Q: The target is a plant protein of the bifunctional inhibitor/lipid-transfer protein/seed storage 2S albumin superfamily: MILSCAGSDPDKDRKECTEQLVGLATCLPYVGGNAKAPTPDCCSGLKQVLKTSKKCLCVIIRDRNDPELGLTINVTLALGLPSVCNAPANVSQCPGMSSDL

The starting binder is a nanobody, numbered sequentially along its chain: QVQLVQSGGGLVQAGGSLRLSCAASVRDFGFYPMGWYRQAPGKQRELVADIKPNGVTKYADSGKGRFTISRDNAKNTVYLQMNRLKPEDTAVYYCHARNALDRDDEAWGQGTQVTVSS

A: All structures here are computed, and each substitution's effect is inferred from how a prediction model scores the interface, not measured.

Q: The first variant is G30L, in the binder's CDR1. Gly30 only grazes the target's Leu28 and Leu71. What does leucine do there?

A: It is predicted to impair binding, so the starting sequence remains the working design. The variant has no reliable placement on the target. There may be too little room for a side chain, or the loop may need glycine's flexibility.

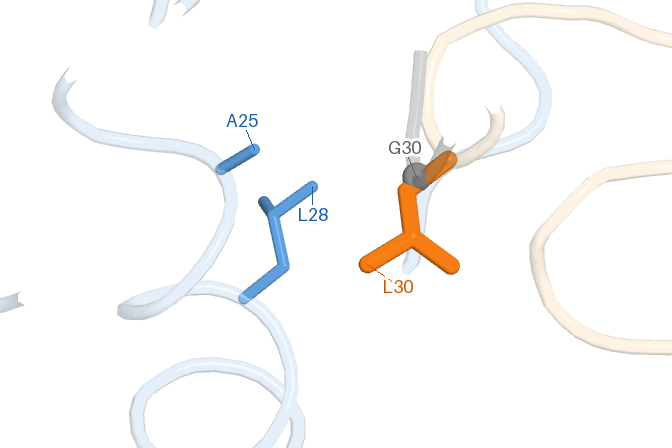
G30L beside the target's Ala25 and Leu28, with the old residue gray, the new one orange and target residues blue. Here and below, any dashes link polar atoms that lie close in one sampled model; the text goes by what most predictions agree on, which may be fewer bonds.

Q: What about L101K, in CDR3? Leu101 rests against the target's Arg14, Thr18 and Leu21, and shares a backbone hydrogen bond with its Lys15.

A: Predicted affinity is far lower, and the variant is set aside. No convincing complex emerges. Lysine probably fits poorly because it brings a positive charge to a partly hydrophobic site beside the target's own arginine and lysine.

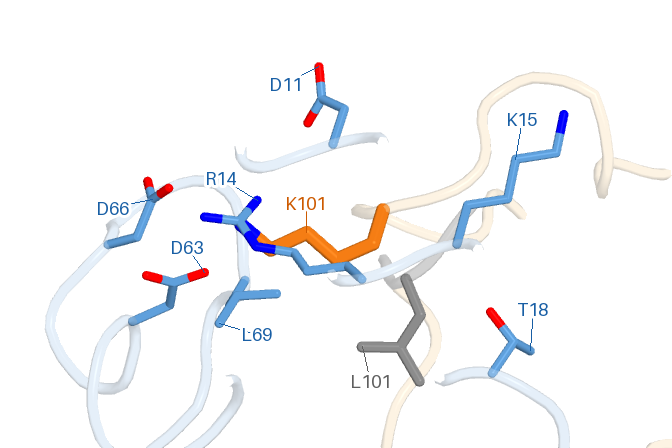
L101K laid onto the earlier design's pose, with target residues including Arg14, Lys15, Thr18 and Leu69.

Q: And F29Y? The binder's Phe29, in CDR1, has no consistent contact with the target.

A: It is predicted to be harmless but no help, so phenylalanine stays. Tyrosine makes no lasting contact either, which suggests that its added hydroxyl lies outside the interface.

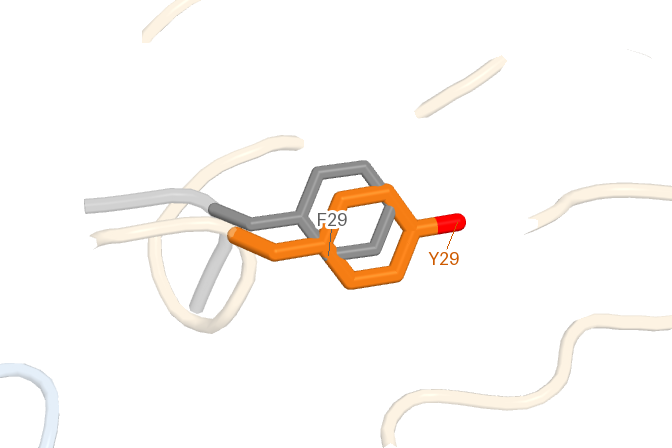
F29Y, with no target residue near enough to be drawn.

Q: Next come A100V, L101M and D102N together in CDR3. Ala100 touches the target's Leu69, Leu101 lies against its Arg14, Thr18 and Leu21, and Asp102 forms a salt bridge with its Lys15.

A: This variant is superior by the score and becomes the working design. Val100 still meets the target's Leu69. Met101 keeps Arg14, Leu21 and the backbone bond to Lys15, trading Thr18 for Ile60, while Asn102 gives up the salt bridge and only brushes Lys15 and Thr18. The binder's Phe31 also reaches the target's Ile60, though its Asn54 loses touch with Leu71. Fuller hydrophobic packing may explain the gain, but no single substitution can be credited.

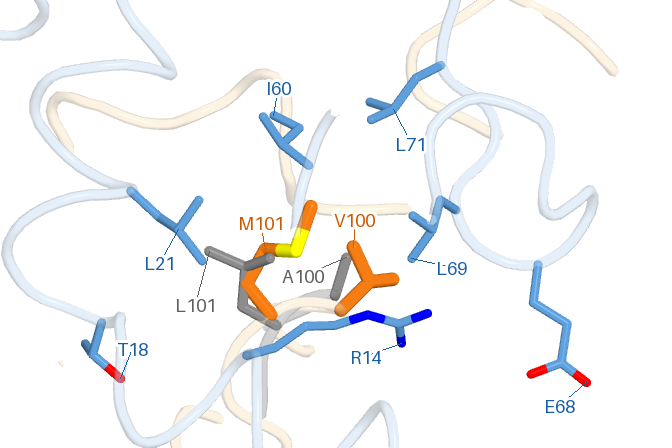
L101M and A100V among target residues including Arg14, Leu21, Ile60 and Leu69.

Q: How does D104M fare? Asp104, in CDR3, makes a salt bridge with the target's Lys15.

A: It is predicted to be harmful, and aspartate is retained. Met104 finds no stable partner. The binder's Met101 picks up the target's Leu69 but loses its backbone bond to Lys15. The charge pair probably helps hold CDR3 against this helix, and a neutral side chain cannot supply it.

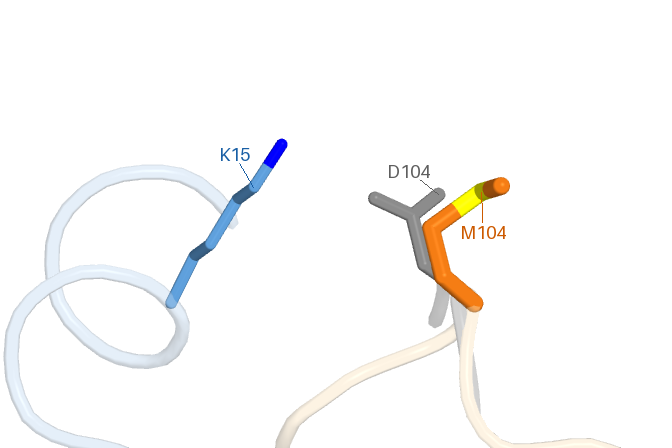
D104M near the target's Lys15.

Q: Back in CDR1, Asp28 leans on the target's Val22. What happens with D28S?

A: Predicted affinity is lower, so Asp28 stays. Serine still touches Val22, and the binder even adds contacts, from Asn54 to the target's Leu71 and from Asn102 to its Lys15. The contacts do not explain the decline; aspartate may help shape the loop.

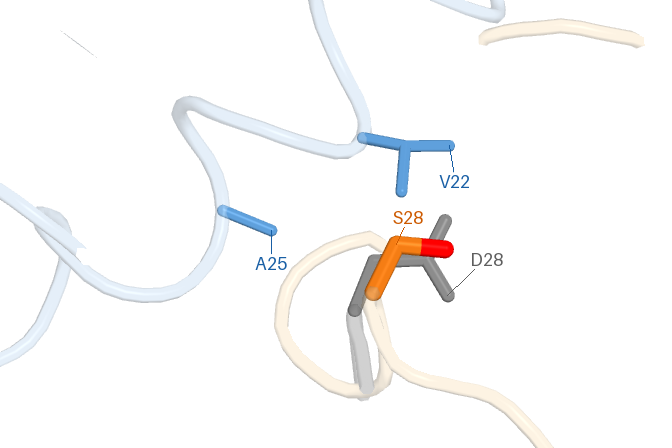
D28S beside the target's Val22 and Ala25.

Q: Consider R27W and F31W in CDR1, with V100T in CDR3. Arg27 touches the target's Val22, Phe31 nestles among its Leu21, Ala25, Leu28, Ile60 and Leu71, and Val100 meets its Leu69.

A: The combination is far inferior by the score and is dropped. The binder's position becomes uncertain. Tryptophan may be too large for Phe31's pocket, and threonine puts a hydroxyl against a leucine, but these effects cannot be separated from the change at 27.

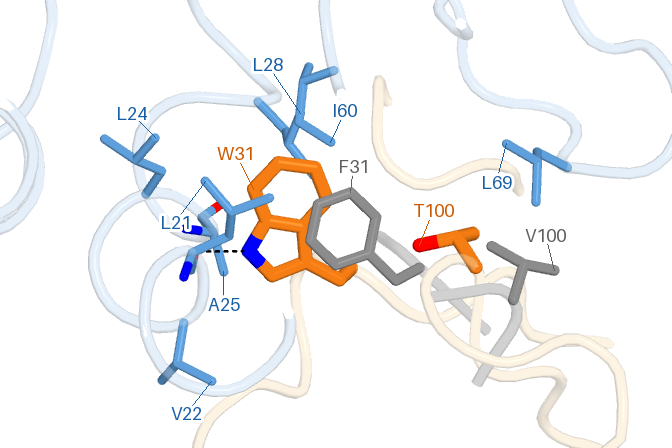
F31W and V100T with target residues including Leu21, Ala25, Leu28, Ile60 and Leu69.

Q: What of G30R, F31L and R103L together? Gly30 skims the target's Leu28 and Leu71, Phe31 sits in that hydrophobic pocket, and CDR3's Arg103 forms salt bridges with the target's Asp11 and Glu68.

A: They are predicted to impair binding severely, and none is kept. No dependable arrangement of the two proteins appears. Crowding at 30, altered packing at 31 and the lost charge pairs could each contribute.

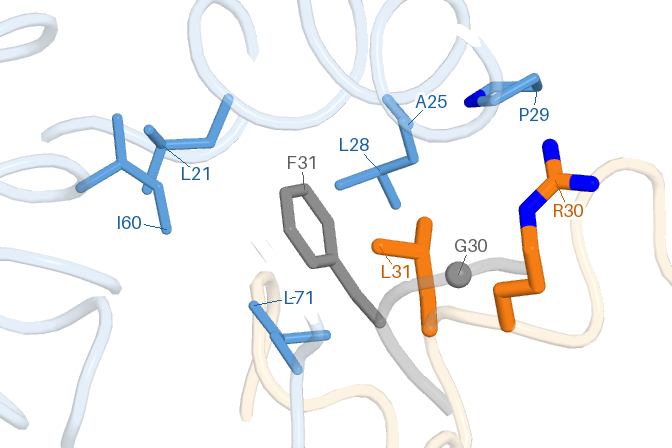
F31L and G30R with target residues including Leu21, Ala25, Leu28, Ile60 and Leu71.

Q: And F31L alone, replacing the ring that touches the target's Leu21, Ala25, Leu28, Ile60 and Leu71?

A: Predicted affinity is much lower, so Phe31 remains. Again the binder cannot be placed with confidence, which shows that this substitution suffices for a large loss. Leucine is hydrophobic but smaller, and probably cannot span the pocket as a flat ring does.

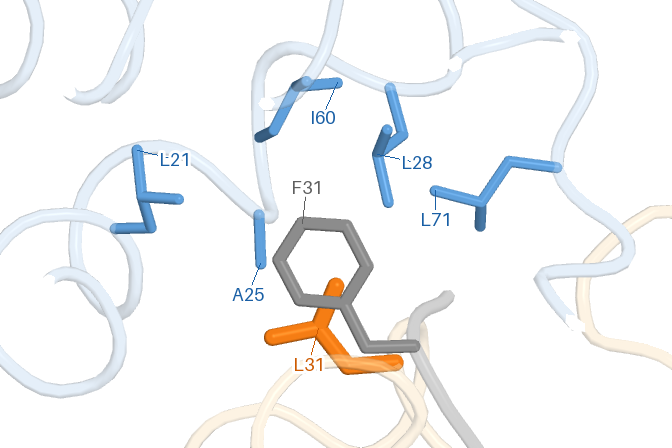
F31L amid the target's Leu21, Ala25, Leu28, Ile60 and Leu71.

Q: What does F31I do among the same five target residues?

A: It too is predicted to be very harmful and is discarded, with no trustworthy model of the complex. Isoleucine branches close to the backbone and lacks the ring's reach. Shape and size seem to matter here as well as hydrophobicity.

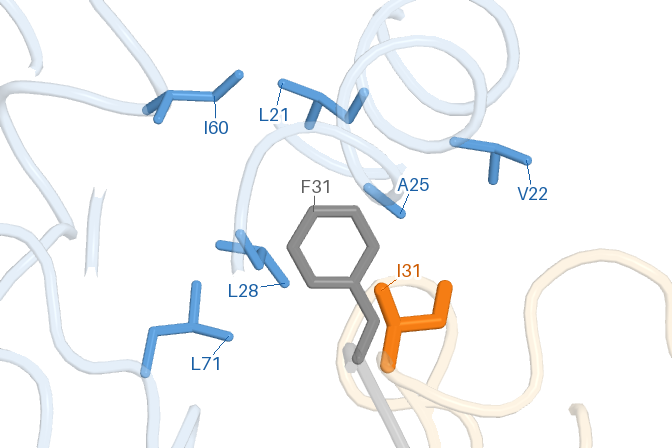
F31I with the target's Leu21, Val22, Ala25, Leu28, Ile60 and Leu71.

Q: In CDR2, Pro53 lies against the target's loop at Gly70 and Leu71. How does P53D compare?

A: The two are about level by the score, and proline stays. Asp53 keeps Leu71 but not Gly70, while the binder's Asn54 and Met101 gain contacts with the target's Leu71 and Leu69, respectively. The position may be exposed enough to tolerate a small charged residue.

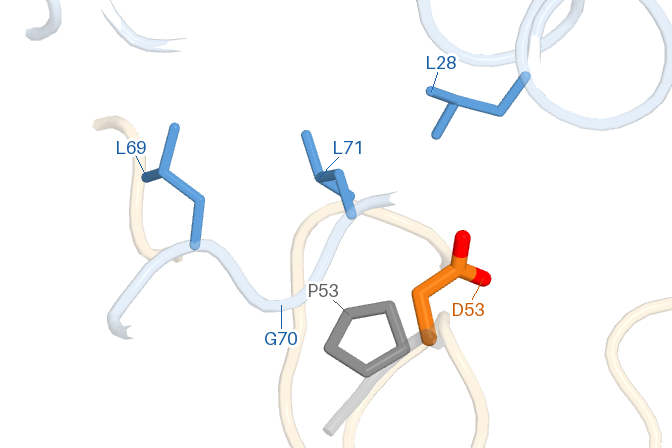
P53D near the target's Leu28, Leu69, Gly70 and Leu71.

Q: Another variant joins D28E, F31P and N102V. Asp28 touches the target's Val22, Phe31 occupies the hydrophobic pocket, and Asn102 lightly meets the target's Lys15 and Thr18.

A: It is predicted to impair binding greatly, leaving the working design unchanged. The binder has no well-defined site on the target. Losing the ring at 31 is a likely cause, given the single substitutions there, and proline also constrains the backbone. The other two changes cannot be judged individually.

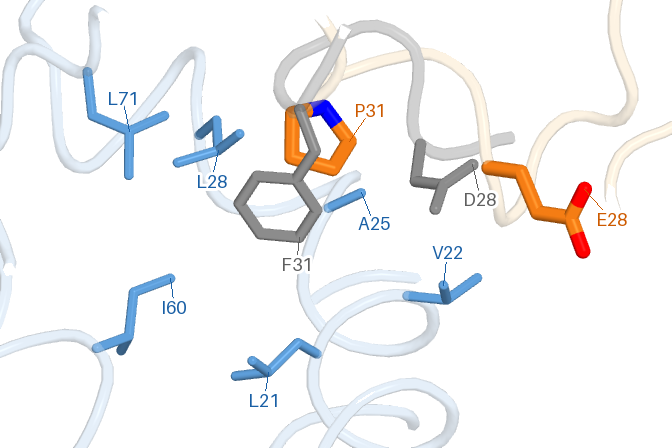
F31P and D28E with target residues including Leu21, Val22, Ala25, Leu28 and Leu71.

Q: What about D105I? Asp105, in CDR3, has no regular contact with the target.

A: It is predicted to be helpful and joins the working design. Ile105 itself only grazes the target's Thr18. However, the binder's Asn102 now hydrogen-bonds to Thr18 and rests against Lys15, and its Met101 reaches the target's Leu69. The benefit may be indirect, through a better-seated CDR3.

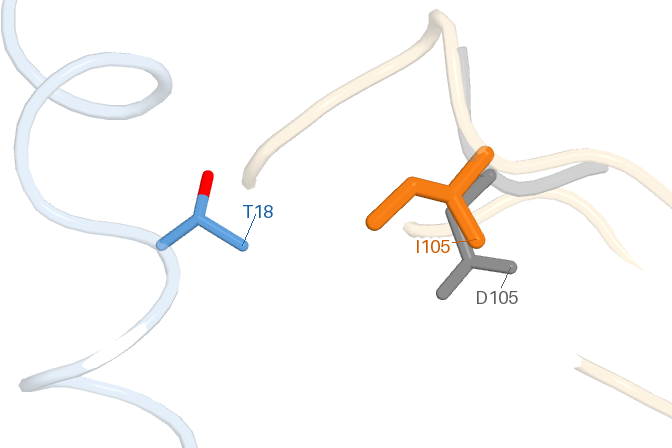
D105I near the target's Thr18.

Q: With Ile105 in place, what does D28S do? Asp28 still contacts the target's Val22.

A: Here predicted affinity is far lower, and aspartate is kept. Serine maintains the Val22 contact, and the binder's Asn54 gains a hydrogen bond to the backbone of the target's Gly70. Once more the contacts leave the loss unexplained, but the predictions prefer aspartate in both backgrounds.

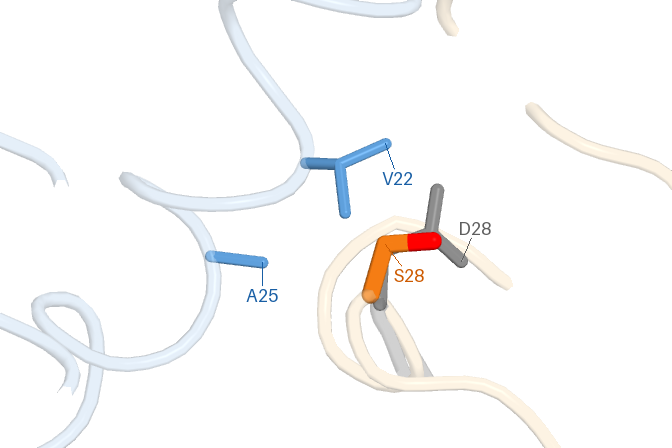
D28S next to the target's Val22 and Ala25.

Q: And F31I in this background, where Phe31 still touches the target's Leu21, Ala25, Leu28, Ile60 and Leu71?

A: The variant is greatly inferior by the score and is not adopted. Its placement on the target is again unresolved. The revised CDR3 apparently cannot make up for a poorly filled pocket.

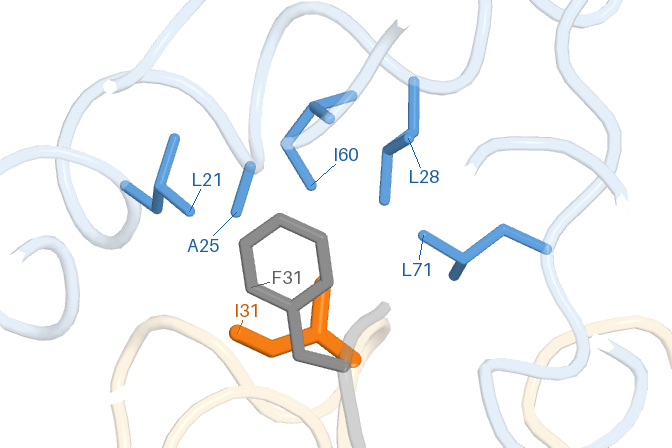
F31I surrounded by the target's Leu21, Ala25, Leu28, Ile60 and Leu71.

Q: How about P53L? In the current working design, Pro53 rests on the target's Gly70.

A: It is predicted to be harmful, so proline remains. Leu53 makes only glancing contact with the target's Leu69, Gly70 and Leu71, and the binder's Arg103 loses its salt bridge to the target's Asp11. Since aspartate was tolerated, leucine's bulk seems a likelier problem than the loss of proline's rigidity.

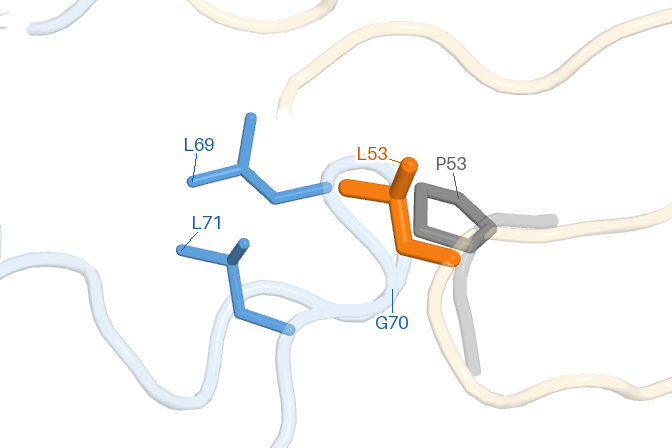
P53L beside the target's Leu69, Gly70 and Leu71.

Q: What happens with P33L? Pro33, at the end of CDR1, has no persistent contact with the target.

A: It is predicted to improve binding and is carried forward. Leu33 makes no lasting contact either, and two interactions disappear: the backbone bond from the binder's Met101 to the target's Lys15, and the salt bridge from its Arg103 to the target's Asp11. The contacts do not account for the gain. Replacing proline may let the binder's loops settle differently.

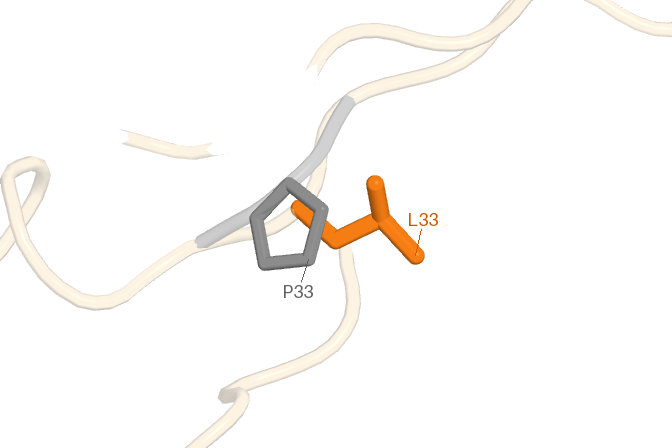
P33L, with no target residue close enough to be shown.

Q: Which design is best overall?

A: The one carrying P33L, A100V, L101M, D102N and D105I, which is far superior to the start by the score and has a confidently predicted interface: QVQLVQSGGGLVQAGGSLRLSCAASVRDFGFYLMGWYRQAPGKQRELVADIKPNGVTKYADSGKGRFTISRDNAKNTVYLQMNRLKPEDTAVYYCHARNVMNRDIEAWGQGTQVTVSS

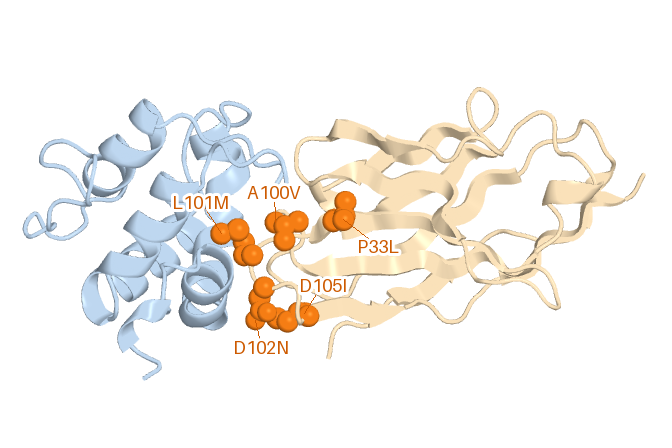
The whole final complex, target pale blue and binder pale orange, with side chains that differ from the start as orange spheres.

Q: What does this target want from a binder?

A: The predictions favor a hydrophobic center with polar contacts around it. The binder's Phe31 fills the pocket formed by the target's Leu21, Ala25, Leu28, Ile60 and Leu71. Nonpolar Val100 and Met101 cover the target's Leu69, with methionine also reaching Arg14, Leu21 and Ile60.

At the edges, they favor the binder's Asp104 pairing with the target's Lys15, and its Asn102 hydrogen-bonding to the target's Thr18. Arg27 and Asp28 of the binder lie against the target's Val22. In CDR2, Lys52 and Asn54 bond to the backbone of the target's Pro67 and Gly70, respectively, with a compact residue at 53 between them. Leucine at 33 and isoleucine at 105 are favored despite little or no direct contact.

The predictions argue against replacing Phe31, and against lysine at 101, methionine at 104, serine at 28, and leucine at 30 or 53.